# Antibody variants against a Streptosporangiaceae anti-sigma factor antagonist

A loop phenylalanine, set among aspartates, marks this site on an anti-sigma factor antagonist from Streptosporangiaceae. Much of the remaining site is helical, and the binder is an antibody Fv. All structures and effects on binding are computed, not measured, and may be mistaken.

Target sequence: MLEKTPLRTEVQSTAEGTVRLVLTGDLDYDTAAELFTLAQELFSADLRLLELDLSGLDFVDSSGVAALINVYNTARARNSAMRIIALTPYLRHLFKVTALDQVFELPPA

Starting Fv: VH: QVQLVQSGAEVKKPGSSVKVSCKASGYSISILETHWVRQAPGQGLEWMGEIFPARGRTDYNQRFKGRVTITADESTSTAYMELSSLRSEDTAVYYCARWGLDGIVVVLIWGQGTLVTVSS VL: DIVMTQTPLSLSVTPGQPASISCRSSQSLLNIFGKSSLHWYLQKPGQSPQLLIYEASNRFSGVPDRFSGSGSGTDFTLKISRVEAEDVGVYYCMQSLEGRLTFGQGTKLEIK

Modelled complex:
Amino acid sequence: MLEKTPLRTEVQSTAEGTVRLVLTGDLDYDTAAELFTLAQELFSADLRLLELDLSGLDFVDSSGVAALINVYNTARARNSAMRIIALTPYLRHLFKVTALDQVFELPPA
Amino acid sequence: QVQLVQSGAEVKKPGSSVKVSCKASGYSISILETHWVRQAPGQGLEWMGEIFPARGRTDYNQRFKGRVTITADESTSTAYMELSSLRSEDTAVYYCARWGLDGIVVVLIWGQGTLVTVSS
Amino acid sequence: DIVMTQTPLSLSVTPGQPASISCRSSQSLLNIFGKSSLHWYLQKPGQSPQLLIYEASNRFSGVPDRFSGSGSGTDFTLKISRVEAEDVGVYYCMQSLEGRLTFGQGTKLEIK
Repeated sequence: MLEKTPLRTEVQSTAEGTVRLVLTGDLDYDTAAELFTLAQELFSADLRLLELDLSGLDFVDSSGVAALINVYNTARARNSAMRIIALTPYLRHLFKVTALDQVFELPPA
Repeated sequence: QVQLVQSGAEVKKPGSSVKVSCKASGYSISILETHWVRQAPGQGLEWMGEIFPARGRTDYNQRFKGRVTITADESTSTAYMELSSLRSEDTAVYYCARWGLDGIVVVLIWGQGTLVTVSS
Repeated sequence: DIVMTQTPLSLSVTPGQPASISCRSSQSLLNIFGKSSLHWYLQKPGQSPQLLIYEASNRFSGVPDRFSGSGSGTDFTLKISRVEAEDVGVYYCMQSLEGRLTFGQGTKLEIK
């Protein structure tokens, strides 16, 4: 990798057992590991709910989709939850055409 | 339901070029990667390259030595593969394949294939 | 490129008997999520490849439970517990680890 497309993650503690992740930039082949590794660490710390704010994501590819799915599965394996609390119209369309809107409970439009 | 529909069979002369199209229904081609894979008669599957249209990136199998060009037209949800300087050994079925989802399973969705015959 | 090697290249099986196909990769297929990016496909005559097993061991929707996959790292196996006439075709392993796709040579399964 000669150049890395940035992904910025901001962790916000909002309530006991709940963390909010704010994602900005690109979630793709080059950055998917950052999200997954962070989520693994958070769930290892007895997290009950991970809230994802995706309103700052400009781009998601198949690796990024796989990362979101694997975070979701990690939560379920630990009897915890992942929830998307904000996203762009573009991402809402992506999740609809891929049927991820049936898996990820999305906030009202 | 996502489907990939490819252009029809072609018969070509050695030395010419062929351009095969792959139209995605149900979503924009620019969202996810499209791969091209070919299969010569009685042979296995051979990866030719991929395009990620949103970033304008392509990656090619060096075996084709720059004869392959993969493009996409976002406005028509169509990807294209052009193979130049055709030889008889380029006779094959050409498939497009694209990452998609079945539930939460990331899977590769295949087009129906396009037979290209190069006759001397 | 990651080289995928399948054995055997052809297999002739009496109906109702088991079959086993091996796939070996030139390097580990373990991805960043801790899963093997190894998939098994069946290509029936005149058709596009159809997915049987994804990520080494997970059966795709609608695939009969007589198909199973195992292995990790570099060594993978597809097993059919009882071969049926509809299982005839060419089986491929495929890796998807780093964007490029490479395939095993294929294993032609026939009924004798």

Numbering is sequential along each chain. Binder residues carry VH or VL, and all others belong to the target. Each mutant is built on and compared with the baseline, the best design so far.

## VL Ile32Phe

VL Ile32Phe is expected to make little difference. The CDR-L1 isoleucine rests against helical Ala32 and Ala33, while phenylalanine meets Ala33 and Phe36, apparently an even trade of nonpolar contacts. The change is not kept.

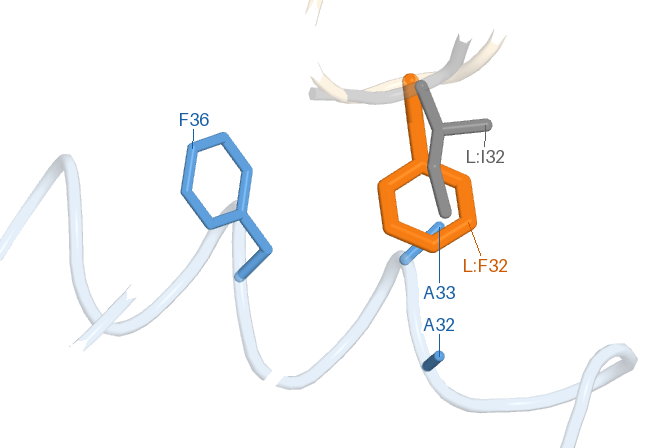
VL Ile32Phe beside Ala32, Ala33 and Phe36, with the old side chain gray, the new one orange and target residues blue. Each close-up shows one of several predicted models, with close polar atoms joined by dashes; some don't hold up in repeat predictions, and the text doesn't count them.

## VH Ile104Trp + VL Ile32Gln

This pair is expected to hurt badly and is dropped. In the baseline, VH Ile104 in CDR-H3 touches Val103, and VL Ile32 covers the two alanines. The mutant cannot be placed reliably on the target, so crowding by tryptophan and a polar mismatch from glutamine are only possibilities.

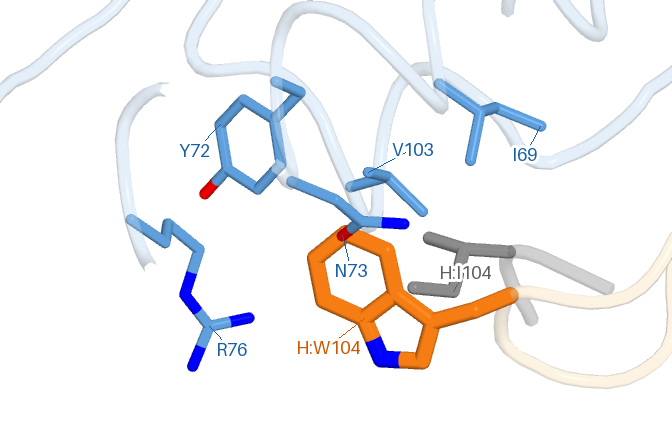
VH Ile104Trp with Ile69, Tyr72 and Val103.

## VH Trp99Met + VL Ile32Phe

Together these changes are expected to be neutral, so the baseline stands. Methionine meets Ser62 as the CDR-H3 tryptophan does, suggesting that this contact needs no aromatic ring. VL Phe32 holds on to Ala33 but not Ala32.

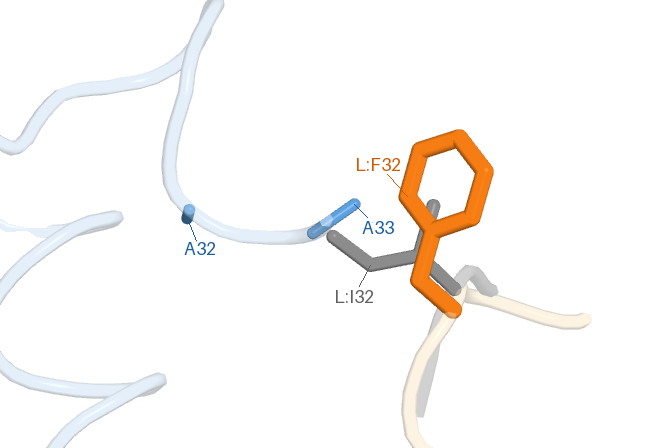
VL Ile32Phe with Ala32 and Ala33.

## VL Ile32Tyr + VL Gly99Arg

This combination is expected to help and becomes the baseline. Tyrosine keeps both alanine contacts. In CDR-L3, where glycine has no steady partner, arginine lies against Tyr29. A long side chain reaching this loop aromatic could explain the gain, but neither change is tested alone.

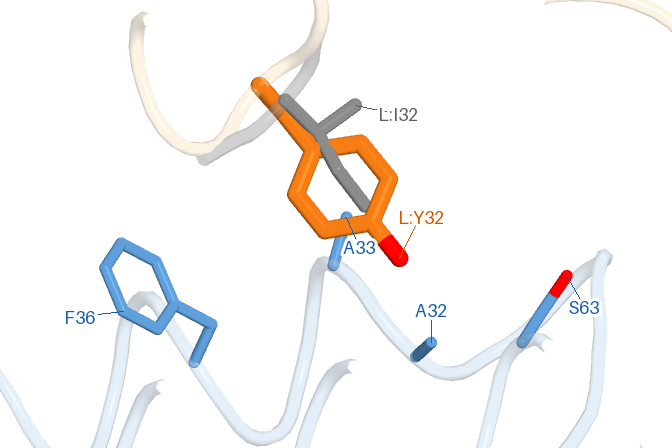
VL Ile32Tyr with Ala32, Ala33, Phe36 and Ser63.

## VH Ser28Gln + VH Arg57Lys

Little effect is expected from this pair, which is set aside. VH position 28 swaps a glancing contact with His93 for one with Val97. Lysine gives up the arginine's salt bridge to Asp61, and VL Tyr32 loses Ala32, so both interactions appear dispensable.

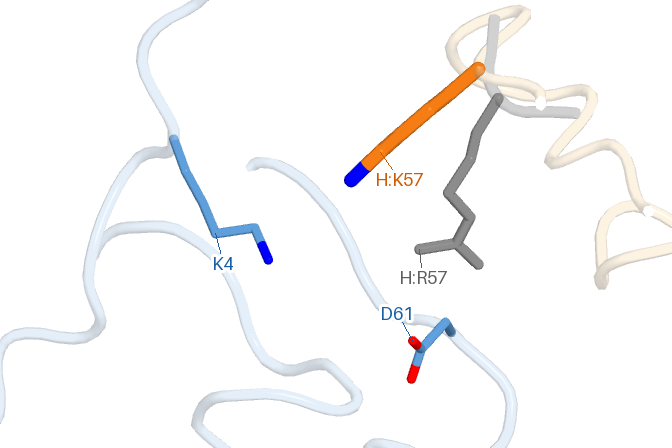
VH Arg57Lys with Lys4 and Asp61.

## VH Ala54Ile

VH Ala54Ile is expected to hurt, and alanine stays. The CDR-H2 alanine has no steady contact in this baseline, whereas isoleucine reaches Phe59 and Tyr90. However, VH Phe52 loses Asp61, so the branched side chain may gain its contacts by disturbing a neighbor.

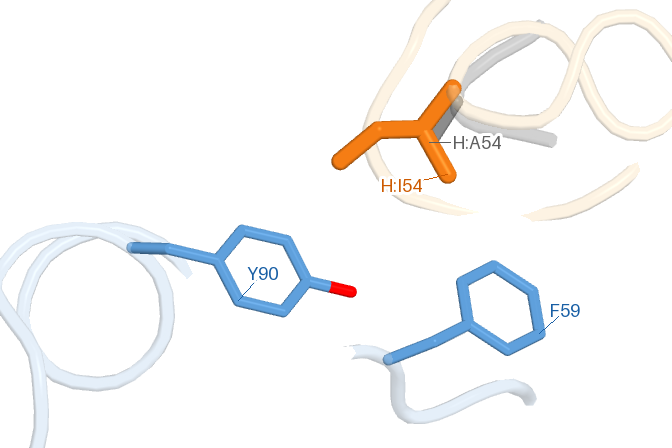
VH Ala54Ile with Phe59 and Tyr90.

## VH Arg55Ser + VL Arg99Asn

These changes are expected to hurt and are not kept. VH Arg55 forms a salt bridge with Asp26 and leans on Phe59, while serine only grazes the ring. VL Asn99 merely brushes Tyr29 and Asp61, replacing firmer contact with Tyr29. Both side chains seem too short, though their effects cannot be separated.

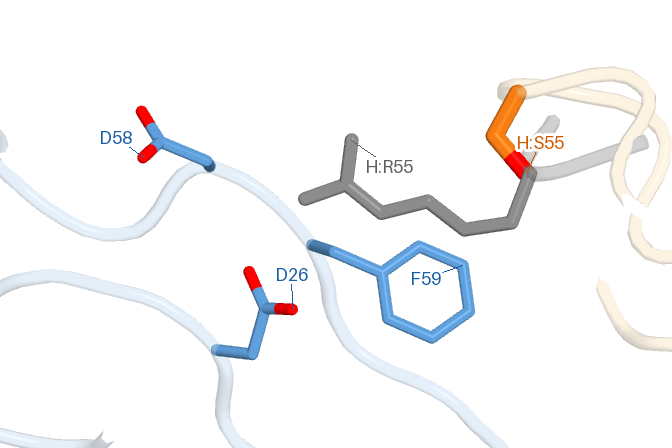
VH Arg55Ser with Asp26, Asp58 and Phe59.

## VH Ile104Leu + VL Phe33Tyr

The two changes are expected to help, and both join the baseline. Leucine keeps the isoleucine's Val103 contact and adds Ile69 and Tyr72. VL Tyr33 retains Phe36 and Asn70 but loses Ala66 and Ala67. Leucine's different branching may suit the hydrophobic helical patch, although the credit belongs to the pair.

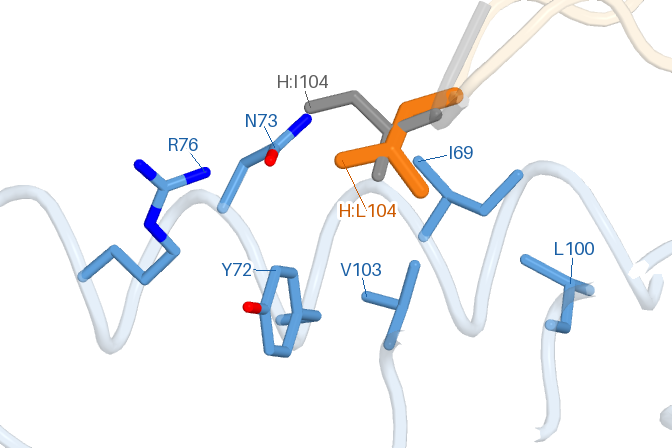
VH Ile104Leu with Ile69, Tyr72, Leu100 and Val103.

## VH Leu32Thr

VH Leu32Thr is expected to hurt and is discarded. The CDR-H1 leucine sits against Asp61 and Ser62, but the smaller, more polar threonine finds no lasting partner. VH Ile31 also loses His93, and VH Glu33 its packing against Ser62, suggesting that leucine helps seat this loop.

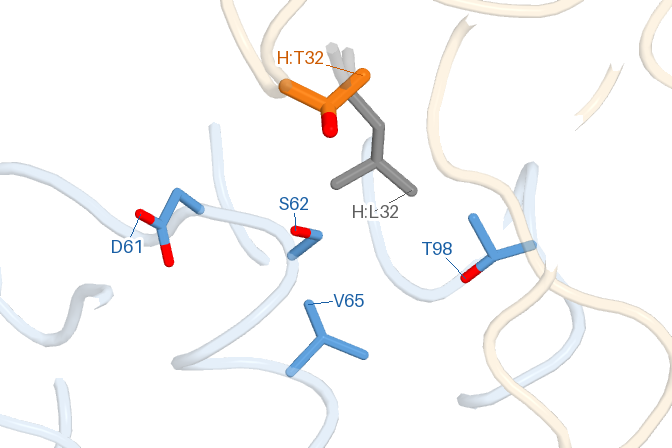
VH Leu32Thr with Asp61, Ser62, Val65 and Thr98.

## VH Arg55Tyr

VH Arg55Tyr is expected to hurt, so arginine remains. Tyrosine preserves the Phe59 contact but, being uncharged, cannot form the salt bridge to Asp26. As this is the only change, the charge pair is the likeliest reason for arginine's advantage.

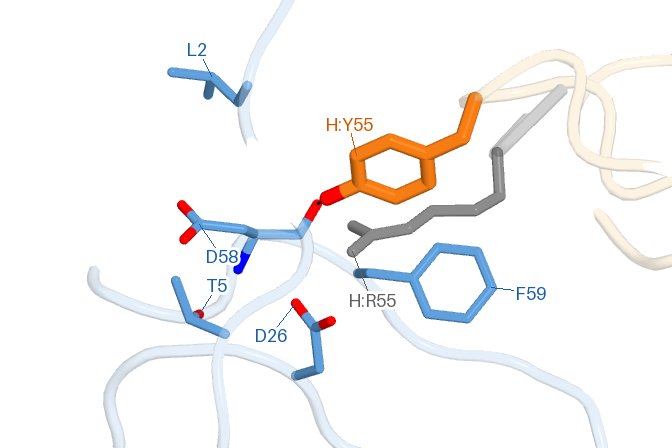
VH Arg55Tyr with Asp26, Asp58 and Phe59.

## VH Glu33Arg + VH Arg55Glu

This double charge reversal is expected to hurt severely and is dropped. VH Glu33, despite lying near the like-charged Asp61, hydrogen-bonds to the side chain and backbone of Ser62, while VH Arg55 pairs with Asp26. The mutant yields no trustworthy complex. Plausibly, arginine cannot accept those hydrogen bonds and the new glutamate repels Asp26.

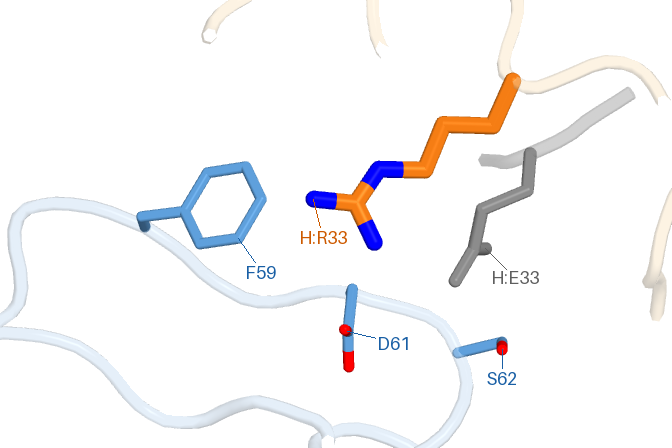
VH Glu33Arg, laid onto the earlier design's pose, with Phe59, Asp61 and Ser62.

## VH Ile31Trp + VH Arg55Ile

This pairing is expected to hurt, leaving the baseline as it is. Tryptophan keeps His93 and Leu94, trades Val97 for Tyr90, and hydrogen-bonds to His93. VH Ile55 still touches Phe59 but loses Asp26. That loss may outweigh the gains, even with new salt bridges from VH Arg57 to Asp28 and VL Arg99 to Asp30.

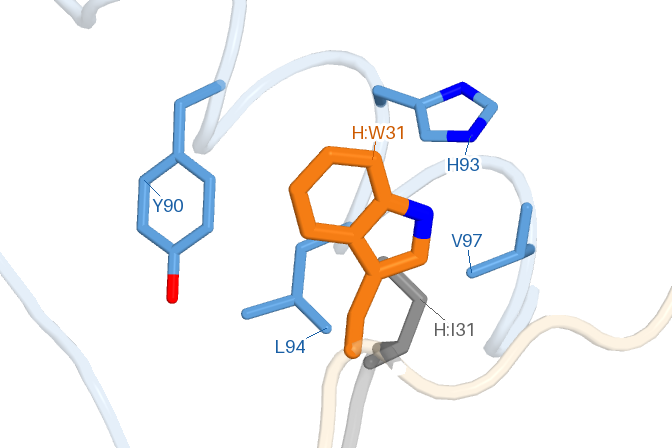
VH Ile31Trp with Tyr90, His93, Leu94 and Val97.

## VH Ala54Pro

VH Ala54Pro is expected to help and is carried forward. Alanine only skims Phe59, whereas proline nestles against Phe59 and Tyr90, though VH Leu32 loses Ser62. Isoleucine reaches the same rings yet fares worse, so proline's compact shape or constrained backbone probably makes the difference.

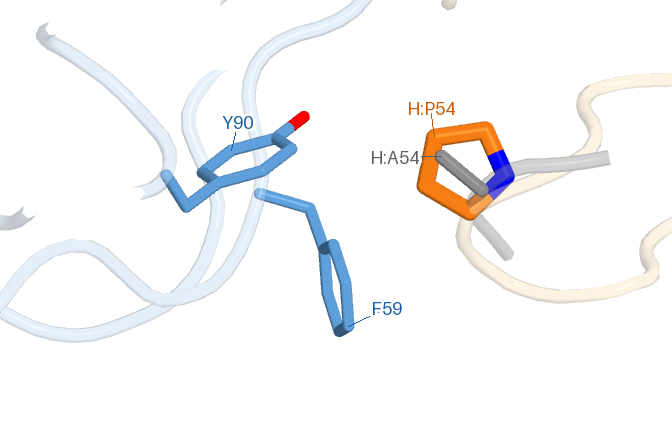
VH Ala54Pro with Phe59 and Tyr90.

## VH Ile31Ala + VL Leu97Lys

These changes are expected to leave binding much the same and are not adopted. VH Ile31 contacts His93 and Leu94, while alanine only brushes Val60, Leu94 and Val97. VL position 97 hydrogen-bonds to Tyr29 through its backbone, which lysine preserves. VH Leu101 gains Ile69, perhaps offsetting the lost packing.

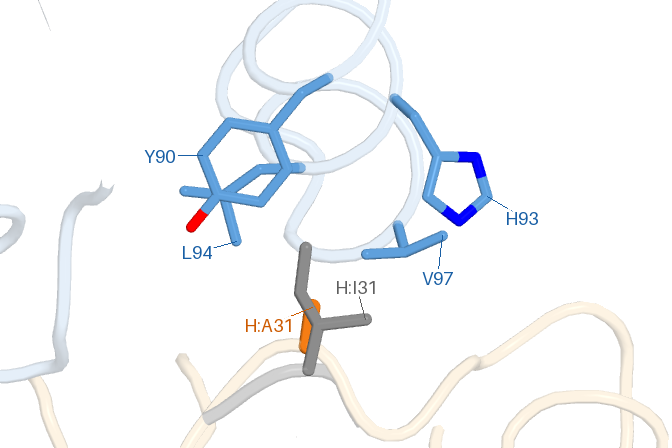
VH Ile31Ala with Tyr90, His93, Leu94 and Val97.

## VH Phe52Asn + VH Arg55Tyr

This combination is expected to hurt and is not kept. VH Phe52 spans Phe59, Val60 and Asp61, but asparagine reaches only Phe59. Tyrosine loses the Asp26 salt bridge while touching Asp58, Phe59 and Tyr90 and hydrogen-bonding to the Asp58 backbone. VH Arg57 takes over the bridge and meets Phe59, which VH Pro54 loses. The rearranged contacts apparently do not make up for the original fit.

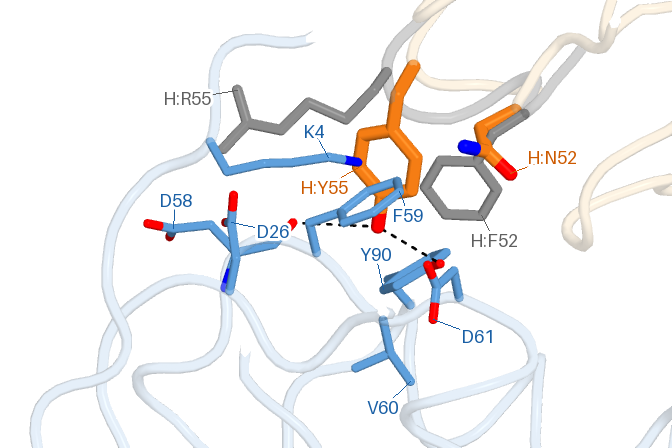
VH Phe52Asn + VH Arg55Tyr with Asp26, Asp58, Phe59, Val60, Asp61 and Tyr90.

## What the target wants

The best design carries VH Ala54Pro + VH Ile104Leu + VL Ile32Tyr + VL Phe33Tyr + VL Gly99Arg. It is predicted to bind far better than the start, with a confidently modelled interface.

Best Fv: VH: QVQLVQSGAEVKKPGSSVKVSCKASGYSISILETHWVRQAPGQGLEWMGEIFPPRGRTDYNQRFKGRVTITADESTSTAYMELSSLRSEDTAVYYCARWGLDGLVVVLIWGQGTLVTVSS VL: DIVMTQTPLSLSVTPGQPASISCRSSQSLLNYYGKSSLHWYLQKPGQSPQLLIYEASNRFSGVPDRFSGSGSGTDFTLKISRVEAEDVGVYYCMQSLERRLTFGQGTKLEIK

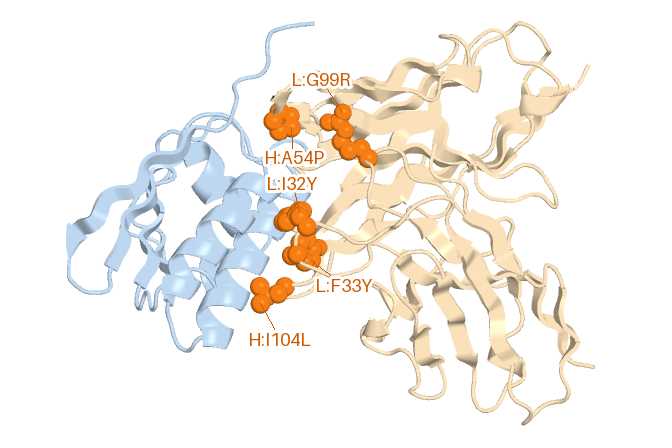
The whole complex, with the target pale blue, the binder pale orange and side chains that differ from the start as orange spheres.

Around Phe59, the predictions favor an aromatic at VH 52, a compact proline at VH 54 and an arginine at VH 55 that reaches Asp26. Near Asp61 and Ser62, they favor leucine at VH 32 and a hydrogen-bonding glutamate at VH 33. Leucines at VH 101 and 104 cover the hydrophobic helical surface, tyrosines at VL 32 and 33 meet Phe36, and VL Arg99 lies against Tyr29. Several of these preferences rest only on paired changes or modelled contacts.

VH 28, 31, 57 and 99 and VL 97 appear more tolerant. The predictions argue against removing the positive charge at VH 55, placing a small polar residue at VH 32 or putting isoleucine at VH 54. They weigh most heavily against reversing both charges at VH 33 and 55, and against combining tryptophan at VH 104 with glutamine at VL 32.